# A nanobody against an SOS response-associated peptidase

A lone tyrosine marks this site on the SOS response-associated peptidase from Alkalibacillus, sitting on a strand near an acidic stretch of helix.

Target sequence: MCGRFTLTVGPDMLAKRFEPDGTIAWEPSYNVAPTQDVIAVVNDGEQNRIGQMSWGLIPSWAKDESMRHNMINARLETADQKPSYKKLLAKRRCLIVADSFYEWMKIDGQKQPVRIYSPDQELFTFAGLWDRWQTEAGEKVTCTILTKEANDDMAEIHHRMPVMLRADQEQEWINFAQQDASDMKDWLYTQKDLPLTYDVVSTYVNNPKHNDPSCIDPVNL

Starting nanobody: QVQLQESGGGLVQAGGSLRLSCTASGRTSILRIVGWFRQAPGKEREFVATVYLLSGRTDYADSVKGRFTISRDNAKNTVYLQMNSLKPEDTAVYYCAAKTTITGRGEEAYDYWGQGTQVTVSS

Co-folded model of the target and the binder:
């Protein structure tokens, strides 16, 4: 399950990659954790928009924030059938920007963090869903990362993997004109996986308050 | 960046055993998976076995299961293929190959290749 990732580039690199209309506020992070803000891209029918969303989905119909802790990921296998996700899969898709993610791999009975990344793309995106939650205090924009059963290669590390997009797949995922949940689910399953590799990293990353380059330093076991 | 050198090939009678070695040199820290492939005369190169360098997970072609064992010694940057109960149809050039990614299954996913070592099994 994807519960920790990195986005270590600054606003200039985000602008070069996604060409946004305005200034992007982002502080590089080596340890993005649930409930924190993430960089997301959506299409509004006229252009792409980039901005921050809070990680941990709060559906528009929710009475309070309690659901968000269980909604940091959404299972692609059933997302077109779940009330919380079906309409979002049809109409509120997003790209969540990252340059690596962490998983805790069992090695010799110990949980060892590894940082997973693509040698082909320094920046990549997770396929995500988003919603607006209205309160008397204001609007909160939240998101979730789609996950799927790990392929045989990724299964060595973890039984689930985030749905990751190659750069040439990103625009179709957020295509405003495409509004069928089952078609988008099926489309994701036909996409070629992003090539992946990993570094073993120290358990320093386990504490989400640790947010510095040491989180991604490779270690040898 | 990485060089792979096979050794241990040779001539053996059917039912015998050989142990192949593959030693990696250069920038070996980028390697994730090592495999063995083989090519018999007039045939396409085929998968034999792989080992995941970190976890030690192994996979085998059906034709060699129970007879061949792949293992690794990360301290020596060496992977071994123990071949037992050899048959004449095991006669081939055996290639060591290595990949820097964890995705992809076919030989096209392998970034580095050795020069090959001949194994000949006489009947």
């Amino acid at each position: 399950m994807c519960g920790r990732f990195t986005l270590t580039v600054g606003p200039d690199m985000l602008a070069k990659r996604f060409e946004p209309d305005g200034t992007i506020a982002w502080e590089p992070s080596y340890n993005v954790a649930p409930t924190q803000d993430v960089i997301a891209v959506v299409n509004d029918g006229e252009q792409n928009r980039i901005g921050q969303m809070s990680w941990g989905l709060i559906p528009s119909w929710a009475k309070d924030e309690s659901m968000r802790h269980n909604m940091i990921n959404a299972r692609l296998e059933t997302a077109d059938q779940k009330p919380s996700y079906k309409k979002l899969l049809a109409k509120r898709r997003c790209l969540i920007v990252a340059d690596s993610f962490y998983e805790w791999m069992k090695i010799d009975g110990q949980k060892q963090p590894v940082r997973i990344y693509s040698p082909d793309q320094e920046l990549f995106t997770f396929a995500g869903l988003w919603d607006r939650w209205q309160t008397e205090a204001g609007e909160k924009v939240t998101c979730t990362i789609l996950t799927k059963e790990a392929n045989d290669d990724m299964a060595e590390i973890h039984h689930r993997m985030p749905v990751m997009l190659r750069a040439d797949q990103e625009q179709e995922w957020i295509n405003f004109a495409q509004q069928d949940a089952s078609d988008m689910k099926d489309w994701l399953y036909t996409q070629k996986d992003l090539p992946l590799t990993y570094d073993v990293v120290s358990t320093y990353v386990n504490n989400p308050k640790h947010n510095d380059p040491s989180c991604i330093d490779p270690v040898n076991l | 960046q990485v060089q792979l050198q096979e050794s241990g090939g040779g001539l053996v009678q059917a039912g015998g055993s050989l142990r192949l070695s593959c030693t990696a040199s250069g920038r070996t820290s980028i390697l994730r998976i090592v495999g063995w492939f083989r090519q018999a005369p007039g045939k396409e190169r085929e998968f034999v076995a792989t080992v995941y360098l970190l976890s030690g997970r192994t996979d085998y072609a059906d034709s060699v299961k129970g007879r061949f064992t792949i293992s690794r010694d990360n301290a020596k940057n060496t992977v071994y293929l123990q071949m037992n109960s050899l048959k004449p149809e095991d006669t081939a050039v055996y290639y060591c190959a290595a990949k820097t990614t964890i995705t992809g299954r076919g030989e096209e996913a392998y970034d580095y290749w050795g020069q090959g070592t001949q194994v000949t099994v006489s009947s």

Numbering runs sequentially along each chain, without an antibody scheme. All structures and effects on binding are computational calls, not measurements.

The tyrosine is Tyr198, and at the outset all three binder loops touch it: Arg32 from CDR1, Leu54 from CDR2 and Ile102 from CDR3. The target's nearby acids are Asp152, Asp153 and Glu156.

## Step 1: S29D and S55R

Carrying S29D and S55R, the binder is predicted to bind better than the starting design and becomes the current lead. In CDR2, Ser55 hydrogen-bonds to target Glu156. The longer Arg55 forms a salt bridge with it and reaches target Met105, Ile107 and the Lys106 backbone. Binder position 29 makes no lasting contact either way, so the arginine is the likelier contributor, though it is not tested alone.

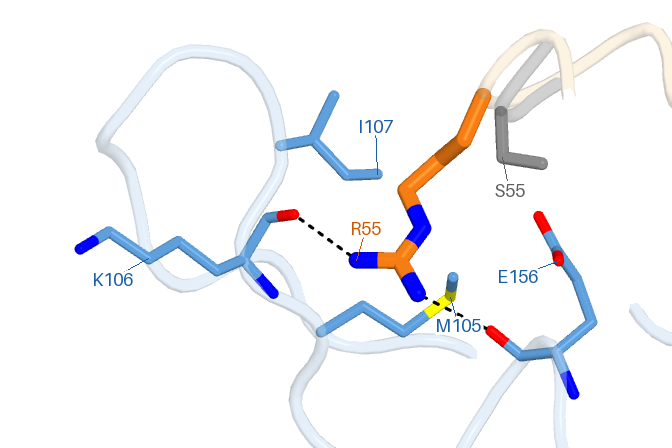
S55R, with the old side chain gray, the new one orange, and target Met105, Lys106, Ile107 and Glu156 blue. The close-ups each come from a single predicted structure, whose polar contacts are dashed; some don't hold up in repeat predictions, and the text doesn't count them.

## Step 2: L54W and G104K

With L54W and G104K installed, the nanobody is expected to be an inferior binder to the current lead. Trp54 keeps target Ile107 and Tyr198 but trades Met105 and Val200 for Leu221. Lys104 rests against target Pro195, without glycine's backbone hydrogen bond to Asp153. Binder Arg55 also loses its salt bridge, so the added bulk may unsettle neighboring contacts.

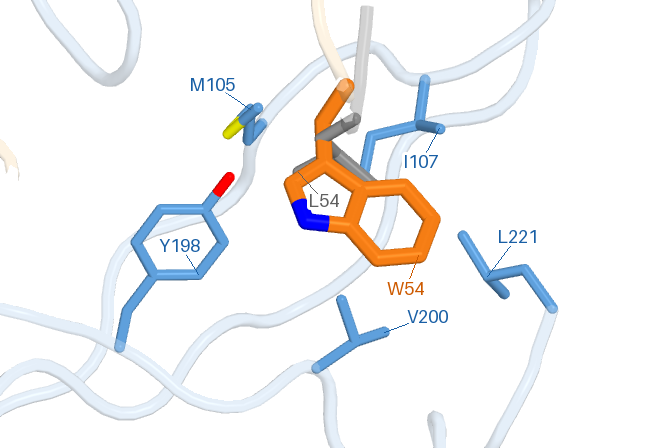
L54W among target Met105, Ile107, Tyr198, Val200 and Leu221.

## Step 3: I102D and R105K

Modeling suggests that, upon I102D and R105K, the binder loses much of its affinity. In the lead's CDR3, Ile102 lies against target Asp153, Leu196 and Tyr198, while Arg105 pairs with Asp153. The variant cannot be placed reliably. Lysine preserves the charge, so suspicion falls on putting a carboxylate between hydrophobic side chains and another acid.

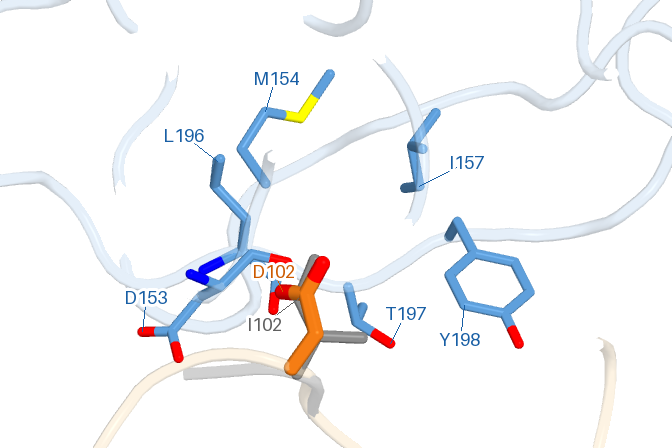
I102D laid onto the lead's pose, near target Asp153, Leu196 and Tyr198.

## Step 4: Y52R, T101I and T103S

With Y52R, T101I and T103S in place, the binder is predicted to outperform the current lead, and all three carry forward. Where Tyr52 only leans on target Glu156, Arg52 adds salt bridges to it and to Asp152. Ile101 keeps threonine's contacts with target Pro119 and Thr197, and Ser103 gains a hydrogen bond to target Asp153. Better charge matching is a plausible reason, but the credit cannot be divided.

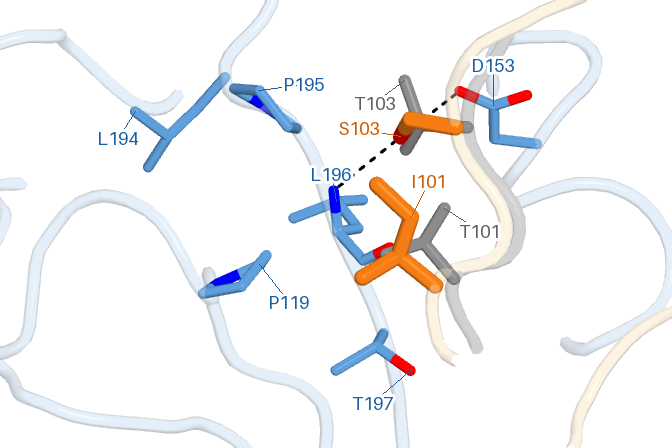
T103S and T101I beside target Pro119, Asp153, Pro195 and Thr197.

## Step 5: R52K and L54Y

Carrying R52K and L54Y, the binder is computed to bind far worse than the current lead. No dependable binding mode emerges. Lysine may not span the acids that Arg52 bridges, and tyrosine may fit poorly where Leu54 nestles among target Met105, Glu156, Ile157 and Tyr198.

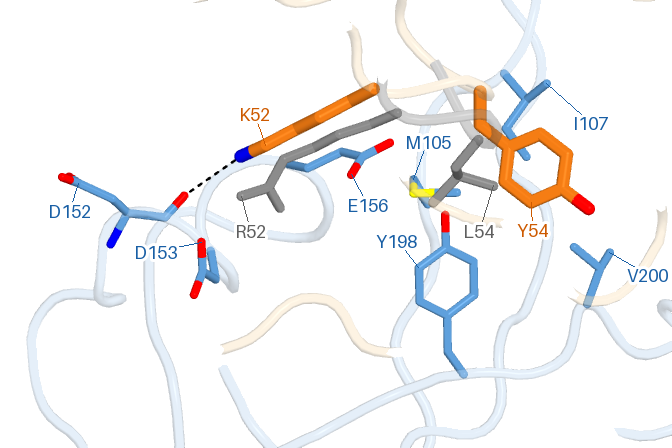
L54Y and R52K with target Met105, Asp152, Glu156 and Tyr198.

## Step 6: L54G and S103V

With L54G and S103V installed, the design is expected to prove a much poorer binder, and its position on the target becomes uncertain. Glycine removes the side chain with which Leu54 covers its hydrophobic patch. Valine lacks the hydroxyl that Ser103 offers target Asp153 and the Leu196 backbone. Either loss could matter.

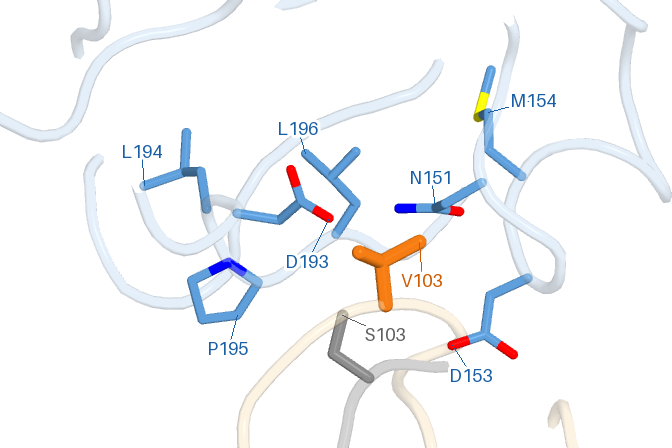
S103V near target Asp153, Pro195 and Leu196.

## Step 7: I33V and S103T

Upon I33V and S103T, the modeled binder gains affinity and takes over as the current lead. The restored Thr103 keeps the hydrogen bond to the target's Leu196 backbone and exchanges serine's bond to Asp153 for packing against Asp153 and Leu196. Its extra methyl may make a snugger fit. Binder position 33 has no persistent target contact, though it could act indirectly on CDR1.

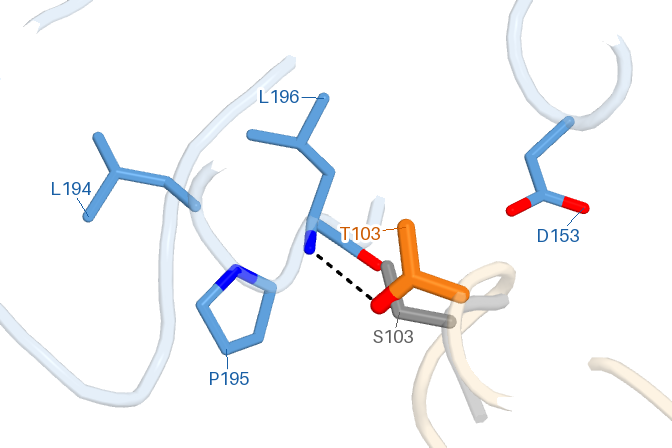
S103T beside target Asp153, Leu194, Pro195 and Leu196.

## Step 8: R32K, R52K and R55S

With R32K, R52K and R55S in place, the binder is predicted to fall far short of the current lead. Lys32 still holds target Tyr198 but loses the salt bridge to Asp199. Lys52 bonds to the target backbone instead of pairing with Asp153 and Glu156, and Ser55 no longer reaches target Met105 or Lys106. Charge alone seems insufficient, perhaps because arginine's broad guanidinium group engages these carboxylates better.

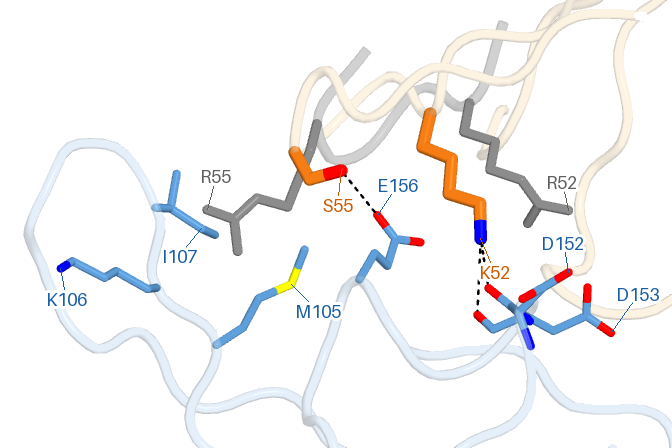
R52K and R55S with target Met105, Lys106, Asp153 and Glu156.

## Step 9: L54F and I102K

Carrying L54F and I102K, the nanobody is predicted to bind far more weakly, with no trustworthy arrangement of the complex. Leu54 and Ile102 both press on target Tyr198 in the lead. Lysine would bring a charge into largely nonpolar surroundings, while a rigid ring may not fit leucine's space.

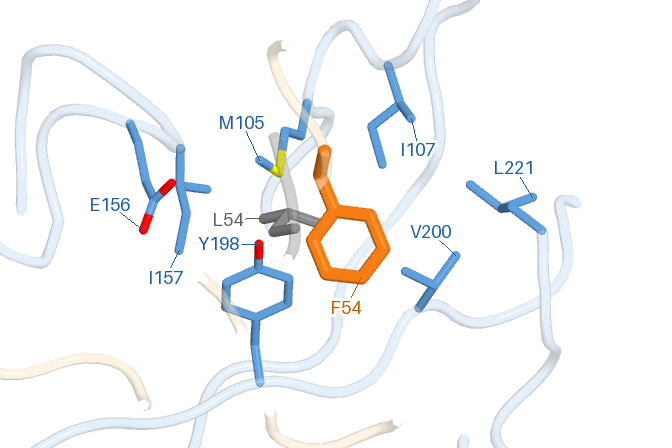
L54F among target Met105, Glu156, Ile157 and Tyr198.

## Step 10: R32W and I101L

With R32W and I101L installed, we expect a far inferior binder, and the model finds no convincing placement. Tryptophan cannot reproduce Arg32's salt bridge to target Asp199. Exchanging Ile101 for its isomer beside target Pro119 looks milder, but may contribute.

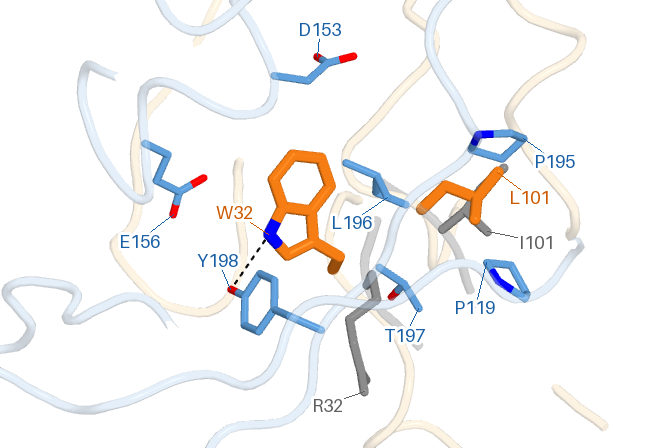
R32W and I101L with target Pro119, Thr197 and Tyr198.

## Step 11: I102F and R105K

Modeling suggests that, upon I102F and R105K, the binder gains affinity, making this the current lead. Phe102 keeps isoleucine's contacts, including the backbone pairing with target Leu196, and adds target Ile116, Met154, Ile157 and Thr197. The ring appears to fill a pocket that isoleucine only partly occupies. Lys105 retains arginine's salt bridges to target Asp152 and Asp153, which hints that Asp102 is the problem in step 3.

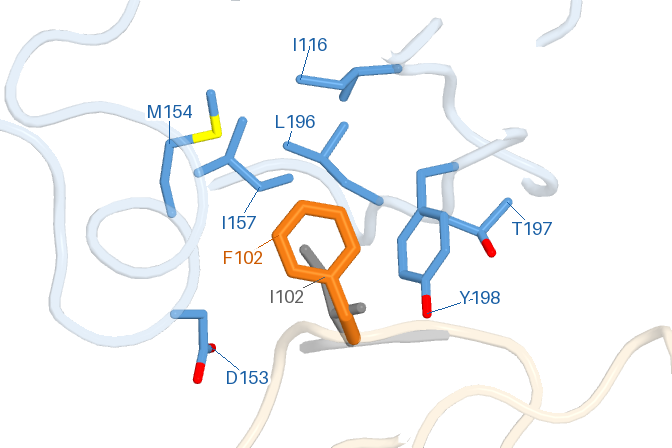
I102F among target Ile116, Met154, Ile157, Leu196 and Tyr198.

## Step 12: R32I and G104A

With R32I and G104A in place, the binder is computed to underperform the current lead by a wide margin. Ile32 still touches target Tyr198 but loses arginine's polar bonds to Thr197, Tyr198 and Asp199. Ala104 only grazes target Asp153, where glycine makes a backbone hydrogen bond. The nanobody also moves on the target, perhaps because two anchors loosen together.

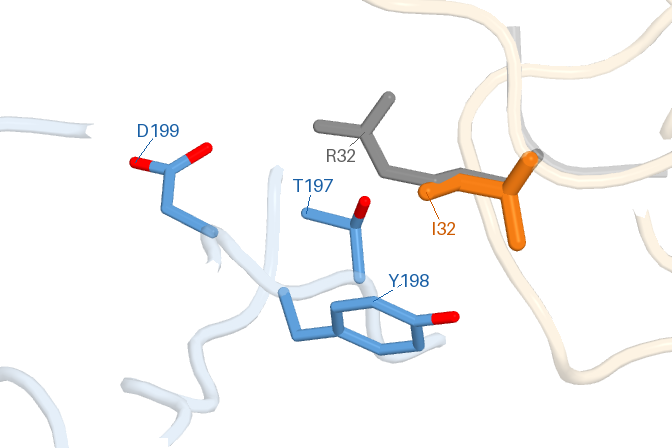
R32I beside target Thr197, Tyr198 and Asp199.

## Step 13: L54S and R55E

Carrying L54S and R55E, the binder is predicted to bind far worse, and it settles into no clear orientation. Serine is probably too small and polar to replace Leu54 against target Met105, Ile157 and Tyr198. Glutamate cannot donate Arg55's hydrogen bonds to the target backbone and would likely repel Glu156.

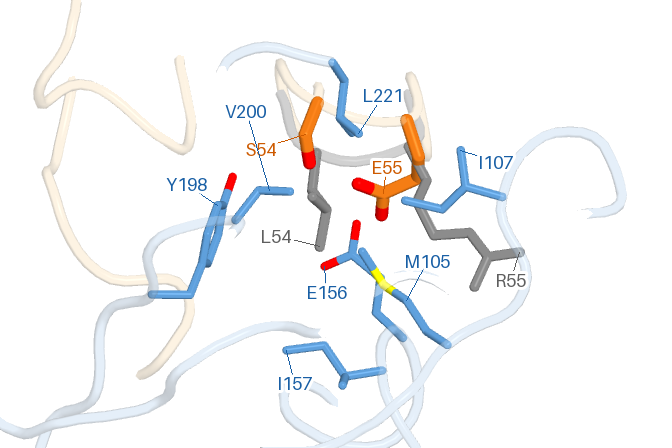
L54S and R55E laid onto the lead's pose, near target Met105, Glu156 and Tyr198.

## Step 14: R32N and R52G

With R32N and R52G installed, the design is expected to be a much weaker binder, its geometry too uncertain to interpret. In the lead, Arg32 pairs with target Asp199, and Arg52 with target Asp153 and Glu156. Short, neutral replacements presumably forfeit both attachments.

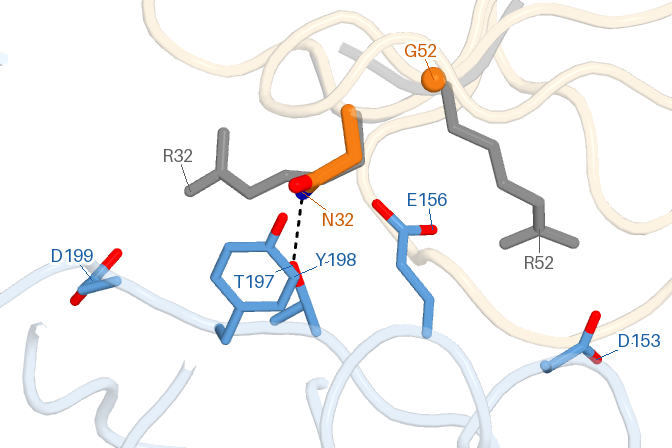
R32N and R52G with target Asp153, Glu156, Tyr198 and Asp199.

## Step 15: R32L and T103R

Upon R32L and T103R, the binder's modeled affinity drops sharply, and no reliable complex is found. Leucine offers none of Arg32's polar bonds to the target strand. Arginine may be too large for Thr103's seat between target Asp153 and Leu196, despite the nearby negative charge.

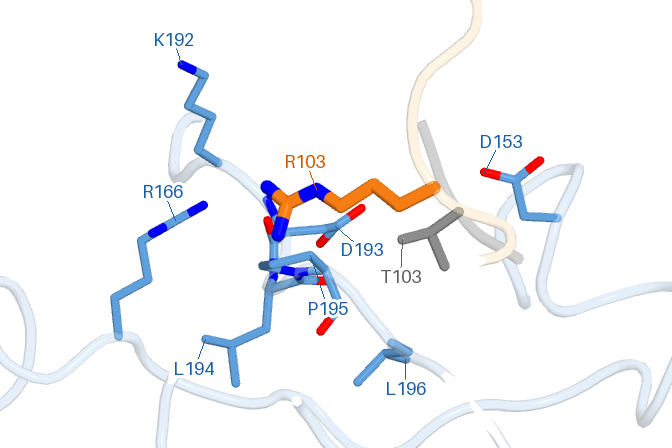
T103R laid onto the lead's pose, near target Asp153, Pro195 and Leu196.

## What this target wants

The best design is the one from step 11, predicted to bind far better than the start, with a confidently modeled interface. It carries S29D, I33V, Y52R, S55R, T101I, I102F and R105K.

Final sequence: QVQLQESGGGLVQAGGSLRLSCTASGRTDILRVVGWFRQAPGKEREFVATVRLLRGRTDYADSVKGRFTISRDNAKNTVYLQMNSLKPEDTAVYYCAAKTIFTGKGEEAYDYWGQGTQVTVSS

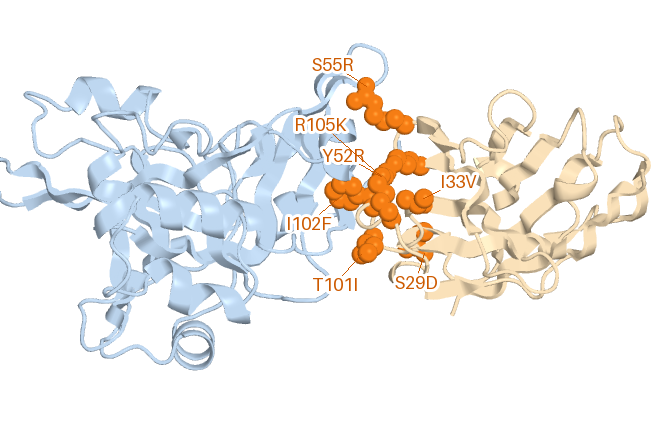
The final complex, with the target pale blue, the binder pale orange and side chains that differ from the start as orange spheres.

The predictions favor hydrophobic packing around target Tyr198, supplied by phenylalanine at binder position 102 and leucine at 54. Around this core they favor positive residues on the binder: Arg32 for target Asp199, Arg52 for Asp153 and Glu156, Arg55 for the target backbone, and lysine or arginine at 105 for Asp152 and Asp153. The binder's compact Thr103 and Gly104 hold CDR3 against target Leu196 and Asp153.

Because mutations always come in groups, each preference is an inference. With that caution, the predictions argue against a charge at binder position 102, aromatic or very small residues at 54, an acid at 55, added bulk at 103 or 104, and replacing Arg32 or Arg52, even with lysine.